Student: The target is an SCP2 domain-containing protein from Candidatus Marsarchaeota.

Target sequence: MQKLYQKHFMCAMRSCLMEDPATVLEEVIKNALTDPSNKQKIKGLNKTLQFKPSGADPFYLEIANDTATVKKGNAQNAVATIIMSAQDMVDMFRGKLNPISAFMSGRLRVEGNLFEAQSLAALLG

Starting binder: GPPTREDLLIALELLVALISHMSDEELEEIIEELKEYMKKMDKEEARRAVEEALRKSKEFFKKYPNLYSEEDQRRAIESLEELLASLD

Co-folded model of the target and the binder:
Amino acid sequence: MQKLYQKHFMCAMRSCLMEDPATVLEEVIKNALTDPSNKQKIKGLNKTLQFKPSGADPFYLEIANDTATVKKGNAQNAVATIIMSAQDMVDMFRGKLNPISAFMSGRLRVEGNLFEAQSLAALLG
Amino acid sequence: GPPTREDLLIALELLVALISHMSDEELEEIIEELKEYMKKMDKEEARRAVEEALRKSKEFFKKYPNLYSEEDQRRAIESLEELLASLD
């Protein structure tokens, strides 16, 4: 079997797979928490941020017990909800779409209290 | 429809929340976008939103003094003051 043939198959597989926003957030959070200053920011916090992507299943980021966890579904206690298309949400988590610009253009909607969520937002960069 | 006072307040809250994640160049670009956004709305409603965002941000930084560096706190407040001045 030719190496070029296998390479084309793997490339086609990646092009067909949309990045799942929950999986991308999990990667971003894992990377952020390798930095001790980010770990310090979340100590003692007990807050949850809901994400509702159009085109993908809902999920939430839960900060508790000095760590951050991405969970599937809808939280009962989220301080805020972020609503946008799944693709825009992936782009936001990857740093390709500024959330402020997205909000002003109607691509991002917010429900709830963003000042309560600000400590969670510090991890998303 | 045109942006409301509440819409602008949300955008300004996002600016403050994300200040540490923007370079000076990115912040300058966002400030210019916000100025264009404010032109689409009633001027007095825009002024009220920026004044409210200033008050809330100062209260927030007092409540959580270690969450943002003093430099980022200053960058946030100065950005809001620049936006307010643009409404003269």

Tutor: All structures and binding outcomes here are predictions, with no measurements behind them.

Student: Glutamine in place of the binder's Glu13 and arginine in place of its Tyr37: keep or toss?

Tutor: Toss; predicted binding worsens greatly. Gln13 and Arg37 add hydrogen bonds to the target backbone at Phe115 and Met104, respectively. Elsewhere, though, the binder loses contact with target Val110, Asn98 and Ser101, which may outweigh those gains. The starting design remains the template, the best so far, on which mutations are made.

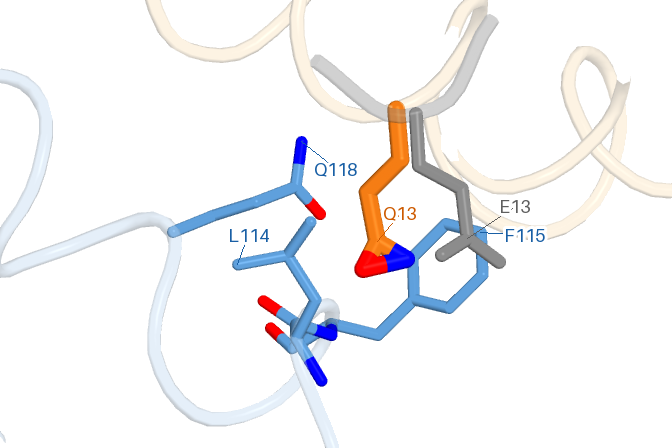
Glutamine in place of Glu13 near target Leu114, Phe115 and Gln118, with the old side chain gray, the new orange and target residues blue. These views use one predicted model apiece and draw its polar contacts as dashes; the description keeps to bonds found in a majority of the models.

Student: Do phenylalanine in place of Leu15 and tyrosine in place of Leu34 sacrifice binding strength?

Tutor: Yes, predicted strength drops, so the template stays. Tyr34 reaches target Ile100 as well as Met104, but Phe15 only grazes Ile100, where leucine rested. Binder Met22, Ile30 and Glu33 also lose contacts, suggesting that the larger rings disturb the fit.

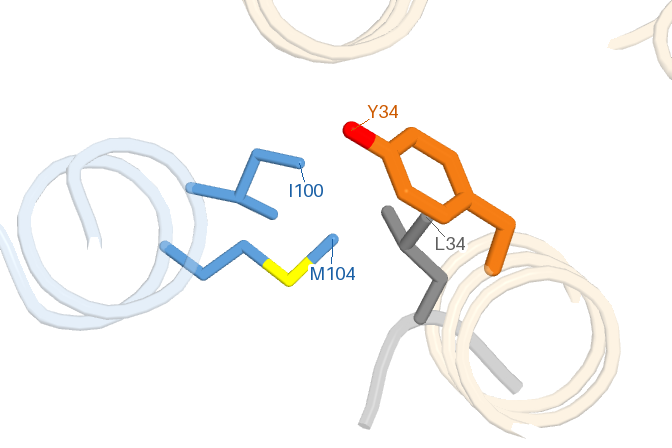
Tyrosine in place of Leu34, near target Ile100 and Met104.

Student: Do arginine in place of Glu6 and glutamine in place of Met22 impair binding?

Tutor: No; modelled binding is left about intact. Arg6 brushes target Gly112, where glutamate had no stable partner. In the loop, Gln22 trades packing against target Ile100 for a hydrogen bond to Asn98, apparently an even exchange. Neither is carried forward.

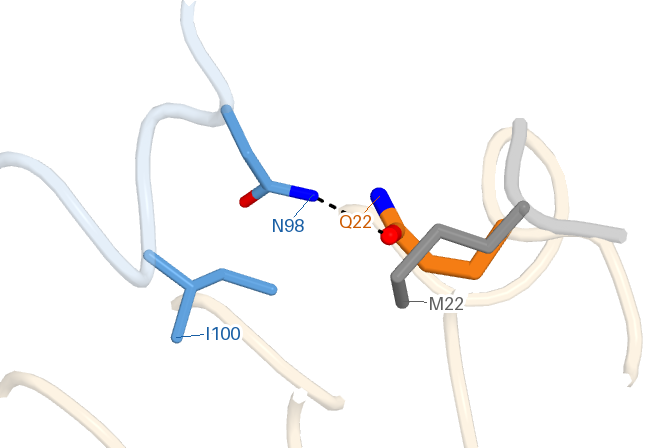
Glutamine in place of Met22, near target Asn98 and Ile100.

Student: Do tyrosine in place of Leu14 and serine in place of Leu34 make a better binder?

Tutor: No, a far worse one in the prediction, with no reliable placement on the target. In the template, Leu14 sits against target Ile100, Phe103 and Leu114, and Leu34 against Met104. Tyrosine may crowd this nonpolar patch while serine covers too little of it.

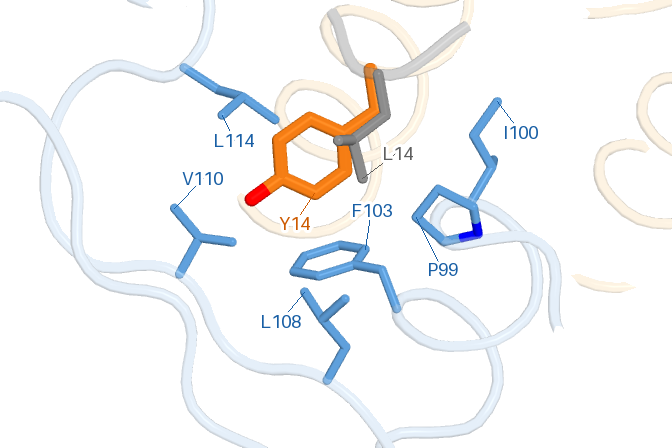
Tyrosine in place of Leu14, with target Ile100, Phe103 and Leu114.

Student: How would you describe the impact of leucine in place of Glu13, glutamine in place of Leu15 and phenylalanine in place of Ser57?

Tutor: Strongly negative, by prediction. Leu13 and Phe57 extend the packing around target Phe115 and Gln118, while Gln15 nearly lets go of target Ile100. That loss may matter, but the contacts don't explain so large a drop.

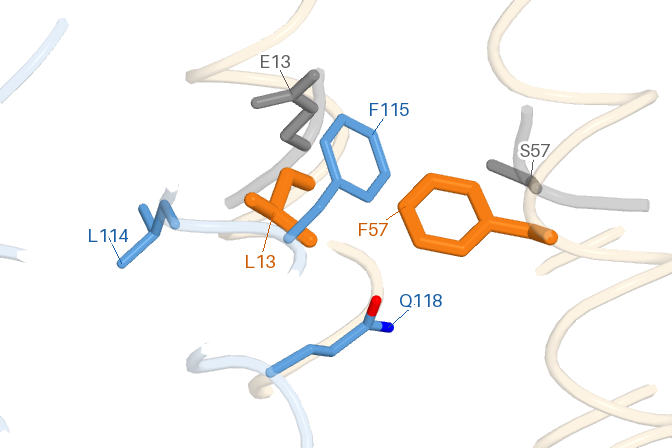
Leucine in place of Glu13 and phenylalanine in place of Ser57, near target Leu114, Phe115 and Gln118.

Student: Methionine in place of Ala17, phenylalanine in place of Leu18 and lysine in place of His21: keep or toss?

Tutor: Keep; computed binding improves, and this becomes the template. Alanine met only target Gln118, whereas Met17 also reaches Ala117 and Ala121. Phe18 retains target Pro99 and adds Leu124. Lys21 hydrogen-bonds to the target backbone at Gly125, where histidine bonded at Ala122. Fuller nonpolar coverage of this target helix may help, though no single mutation can take the credit.

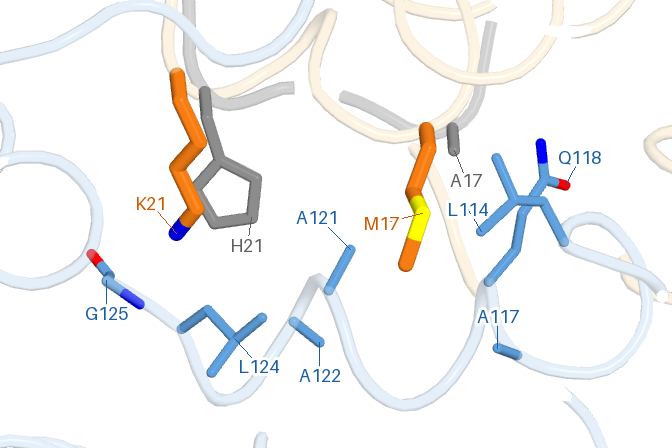
Lysine in place of His21 and methionine in place of Ala17, near target Gln118, Ala121 and Gly125.

Student: Do aspartate in place of Glu13, asparagine in place of Leu34 and phenylalanine in place of Tyr37 sacrifice strength?

Tutor: Yes, expected strength falls below the new template's. Asp13 keeps target Phe115 but loses Leu114, and Asn34 keeps target Met104 but loses Ile100, both contacts present in this template. Phe37 meets Met104 as tyrosine did. Binder Lys21 also loses its hydrogen bond, so several small losses may add up.

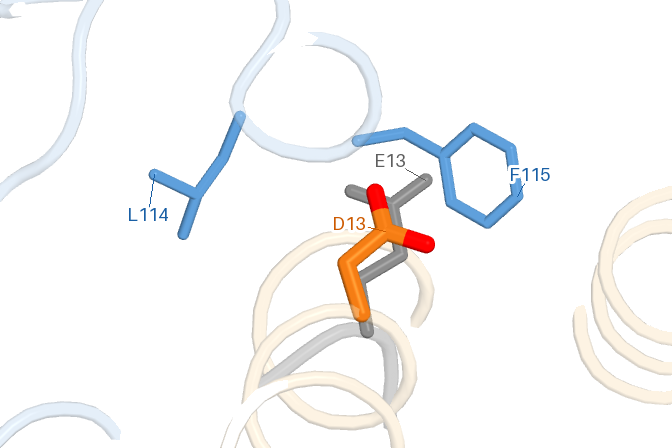
Aspartate in place of Glu13, near target Leu114 and Phe115.

Student: Do threonine in place of Glu13 and isoleucine in place of Tyr68 impair binding?

Tutor: No, they improve predicted binding, and both enter the template. Thr13 holds on to target Leu114 and Phe115, adds Gln118, and hydrogen-bonds to that glutamine through its own backbone. Tyr68 only skimmed the target, and Ile68 makes no lasting contact. Small, uncharged threonine looks the likelier contributor, but this round doesn't isolate it.

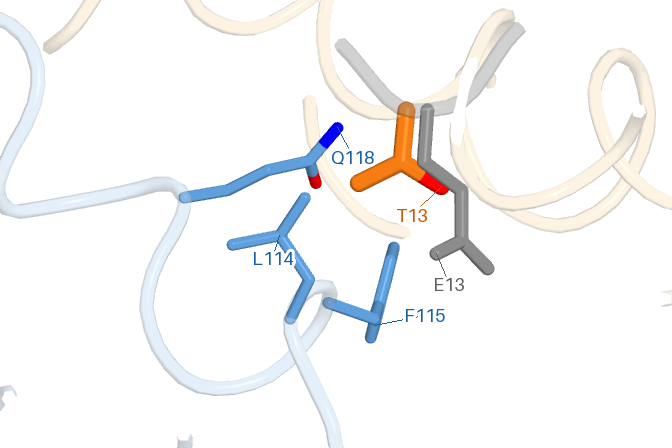
Threonine in place of Glu13, near target Leu114, Phe115 and Gln118.

Student: Do glutamine in place of Met22 and histidine in place of Ile68 make a better binder?

Tutor: No, it is predicted to be much the same, so the template stands. Gln22 again exchanges target Ile100 for a hydrogen bond to Asn98, and position 68 still has no steady partner. Thr13's backbone bond disappears, which suggests that bond is dispensable.

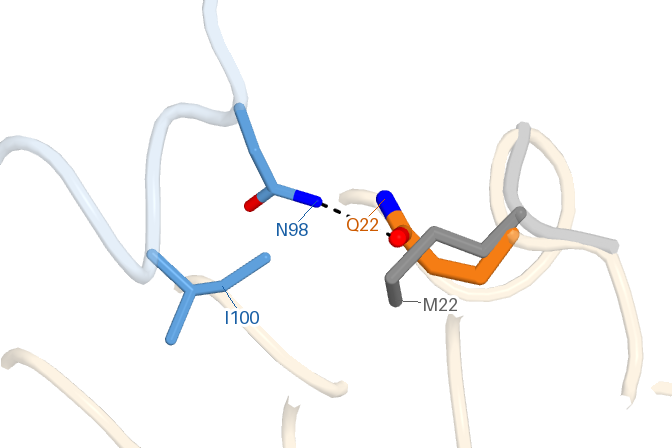
Glutamine in place of Met22, beside target Asn98 and Ile100.

Student: What is the impact of arginine in place of Ala11 and methionine in place of Leu67?

Tutor: Very negative for computed binding. Arg11 adds target Met104 to alanine's contact with Phe103. Met67 keeps target Lys41 and Ser119, and its backbone now bonds to Lys41. However, binder Phe18 loses target Leu124, and binder Ile30 loses Asn98. A long, charged side chain may fit poorly against the Phe103 ring.

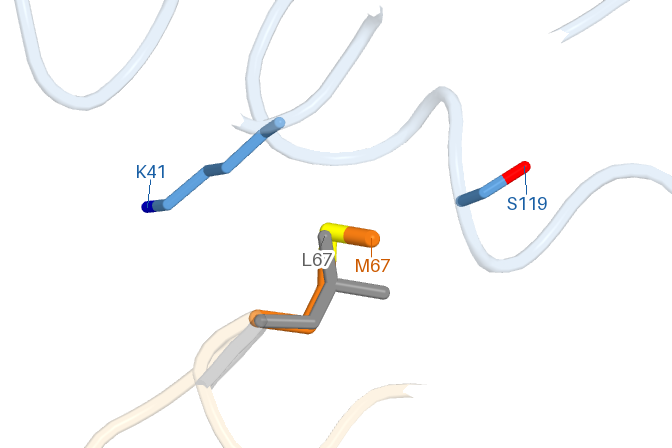
Methionine in place of Leu67, near target Lys41 and Ser119.

Student: Methionine in place of Asp7, tryptophan in place of Ala11 and valine in place of Glu33: keep or toss?

Tutor: Toss; predicted binding is much worse, and no trustworthy arrangement emerges. In the template, Asp7 and Ala11 lie against target Phe103, and Glu33 hydrogen-bonds to target Ser101. Valine's side chain cannot make that bond, and tryptophan, like arginine, may be too large at position 11.

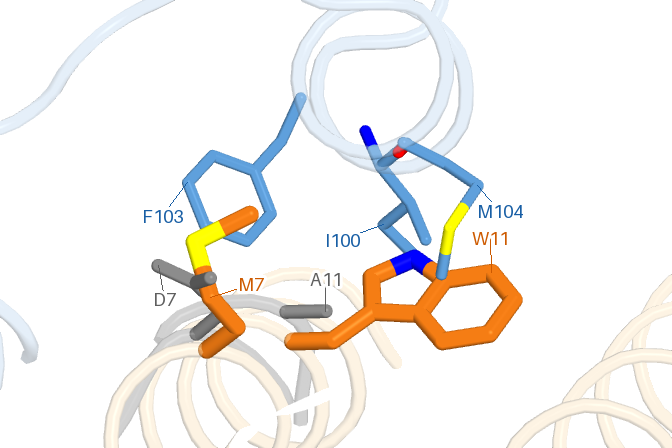
Tryptophan in place of Ala11 and methionine in place of Asp7, with target Ile100, Phe103 and Met104.

Student: Do lysine in place of Phe18, tryptophan in place of Lys56 and glutamate in place of Phe60 sacrifice strength?

Tutor: Yes, modelled strength is sacrificed. Lys18 gives up target Leu124, gains Ile100 and bonds to the Gly125 backbone, while binder Lys21 loses its bond there. Trp56 stays on target Phe115. Glu60 scarcely reaches target Phe115 and Gln118, so removing the ring that covered them plausibly contributes.

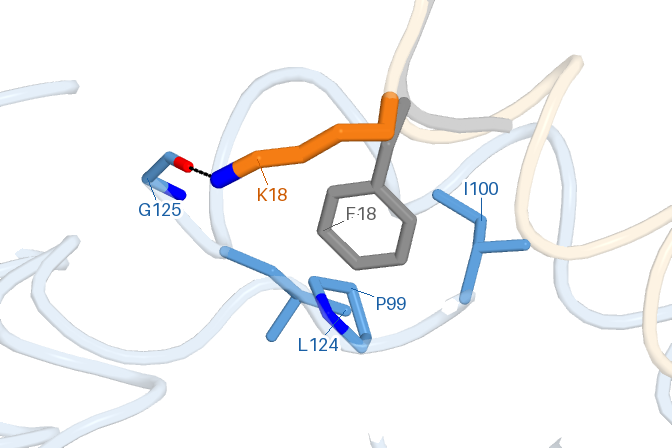
Lysine in place of Phe18, near target Pro99, Ile100, Leu124 and Gly125.

Student: Do tyrosine in place of Asp7, valine in place of Thr13 and serine in place of Met22 impair binding?

Tutor: Yes, predicted binding is badly impaired. Tyr7 stays on target Phe103 and adds a bond to the Met104 backbone, while Val13 preserves threonine's contacts. But short Ser22 hardly reaches target Ile100, and binder Ile30, Glu33 and Leu34 all lose contacts. The binder's second helix may be less well seated.

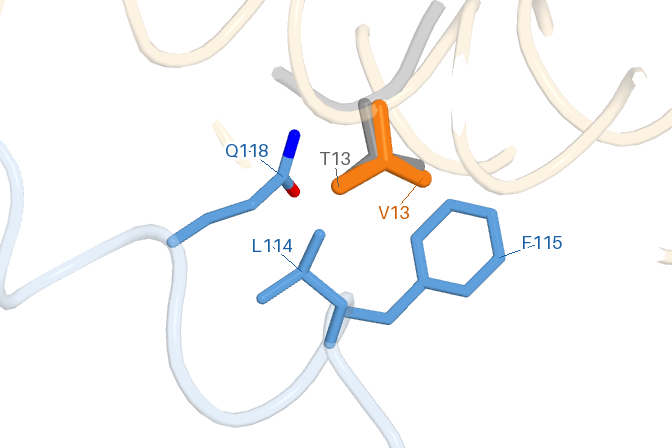
Valine in place of Thr13, near target Leu114, Phe115 and Gln118.

Student: Do leucine in place of Thr13 and methionine in place of Leu14 make a better binder?

Tutor: No, a much worse one is expected. Leu13 retains only target Phe115, losing Leu114 and Gln118. Met14 adds target Pro99 and Leu108 to leucine's partners, while binder Leu34 loses Ile100. The longer side chains may shift the first helix; touching more residues need not mean fitting better.

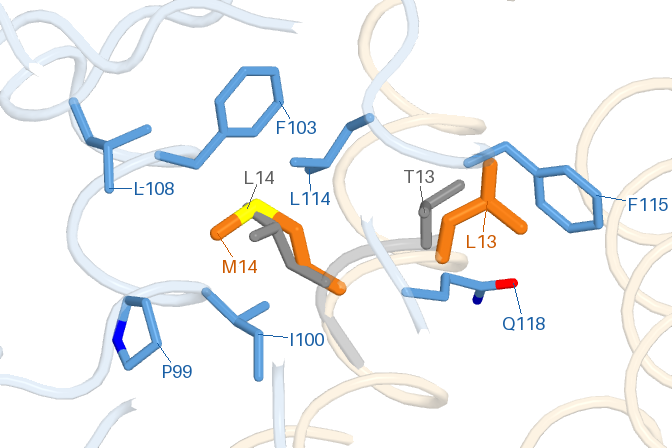
Methionine in place of Leu14 and leucine in place of Thr13, near target Ile100, Phe103, Leu114 and Phe115.

Student: How would you describe the impact of histidine in place of Glu26, serine in place of Ile30 and phenylalanine in place of Lys56?

Tutor: Sharply negative, as modelled. Position 26 has no stable contact either way, and Phe56 meets target Phe115 as lysine did. Ser30 replaces packing against target Asn98 and Ile100 with a hydrogen bond to Asn98. The lost nonpolar cover may be costly, though binder Thr13 and Phe18 lose interactions too.

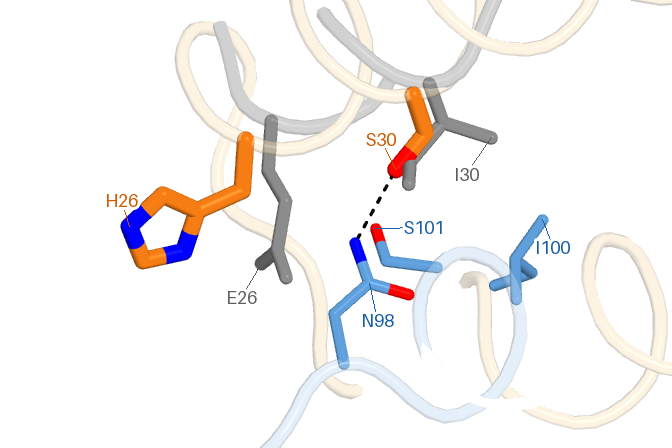
Serine in place of Ile30 and histidine in place of Glu26, with target Asn98, Ile100 and Ser101.

Student: Methionine in place of Lys21 and arginine in place of Glu33: keep or toss?

Tutor: Either. Predicted binding is essentially unaffected, and the template is retained. Met21 gives up the bond to target Gly125 but lies against both it and Leu124. Arg33 bonds to target Ser101 as glutamate did, consistent with a hydroxyl being able to partner either charge.

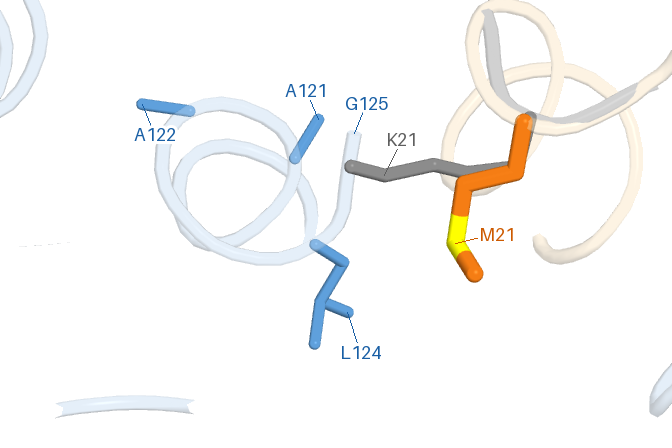
Methionine in place of Lys21, near target Leu124 and Gly125.

Student: Do alanine in place of Met17, valine in place of Phe18 and phenylalanine in place of Leu67 sacrifice strength?

Tutor: No, computed strength is roughly preserved, though none is adopted. Ala17 largely withdraws from target Gln118 and Ala121, and Val18 loses target Leu124. Phe67 gains target Ala122 and bonds to Lys41 through its own backbone, while binder Leu15 and Val16 pick up contacts. These gains may offset the losses.

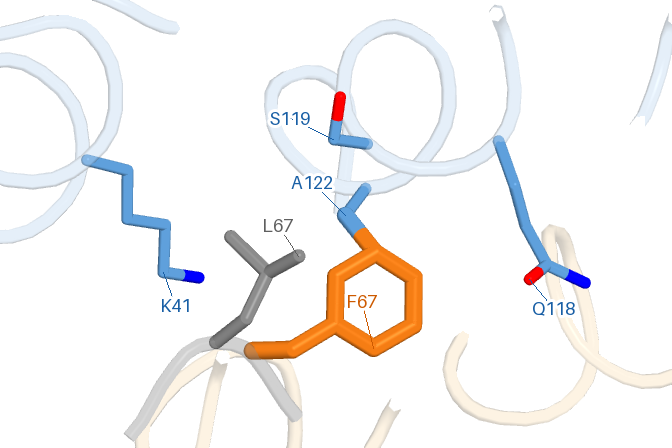
Phenylalanine in place of Leu67, near target Lys41, Ser119 and Ala122.

Student: Do leucine in place of Ile10, isoleucine in place of Val16 and alanine in place of Leu34 impair binding?

Tutor: Yes, severely, according to the prediction. Leu10 keeps target Phe103 and Val110 and adds Leu114, while position 16 remains marginal. Ala34 loses target Ile100 and only brushes Met104. That is a plausible cause, since every round replacing Leu34 fares worse, although always alongside other mutations.

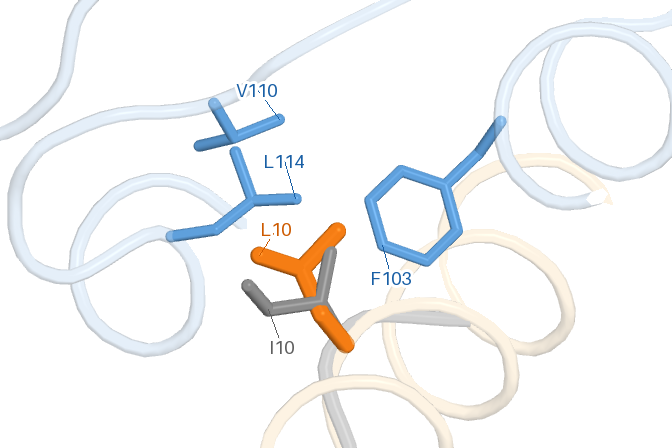
Leucine in place of Ile10, near target Phe103, Val110 and Leu114.

Student: Which design is best overall?

Tutor: The template carrying Thr13, Met17, Phe18, Lys21 and Ile68. It is predicted to bind far better than the start, with a confidently modelled interface.

Its sequence: GPPTREDLLIALTLLVMFISKMSDEELEEIIEELKEYMKKMDKEEARRAVEEALRKSKEFFKKYPNLISEEDQRRAIESLEELLASLD

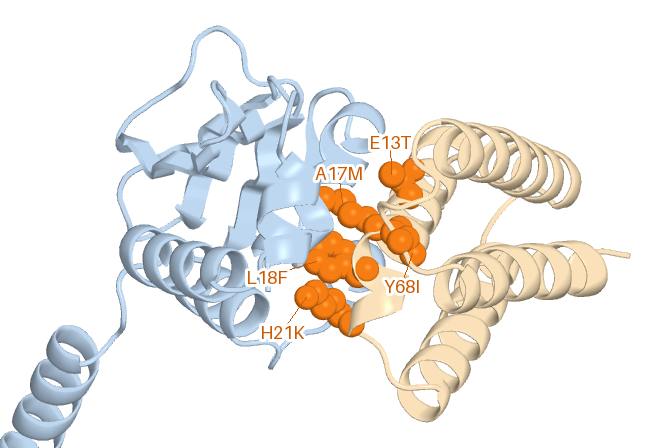
The whole final complex, with the target pale blue, the binder pale orange and side chains that differ from the start as orange spheres.

Student: What does this target want from a binder?

Tutor: The predictions favor a closely fitted, mostly nonpolar face. On the binder's first helix, that means Ile10, a small Ala11 and Leu14 around target Phe103, with threonine at 13 against target Leu114, Phe115 and Gln118. Met17 and Phe18 extend the cover to target Ala121 and Leu124, though smaller residues are tolerated alongside binder Phe67.

On the second helix, they favor aliphatic Ile30 and Leu34, with Tyr37, over target Ile100 and Met104. Further along, binder Phe60 supplies a ring against target Phe115, and a hydrophobic residue at 67 meets target Ser119. The edges look more forgiving: binder position 21 accepts lysine or methionine, 22 methionine or glutamine, and 33 a hydrogen-bonding side chain of either charge.

Because the mutations come in groups, the cautions are inferences. The predictions argue against bulk at 11, replacing Leu14 or Leu34, serine at 30, charge at 18 or 60, and gaining hydrogen bonds at the expense of the central nonpolar packing.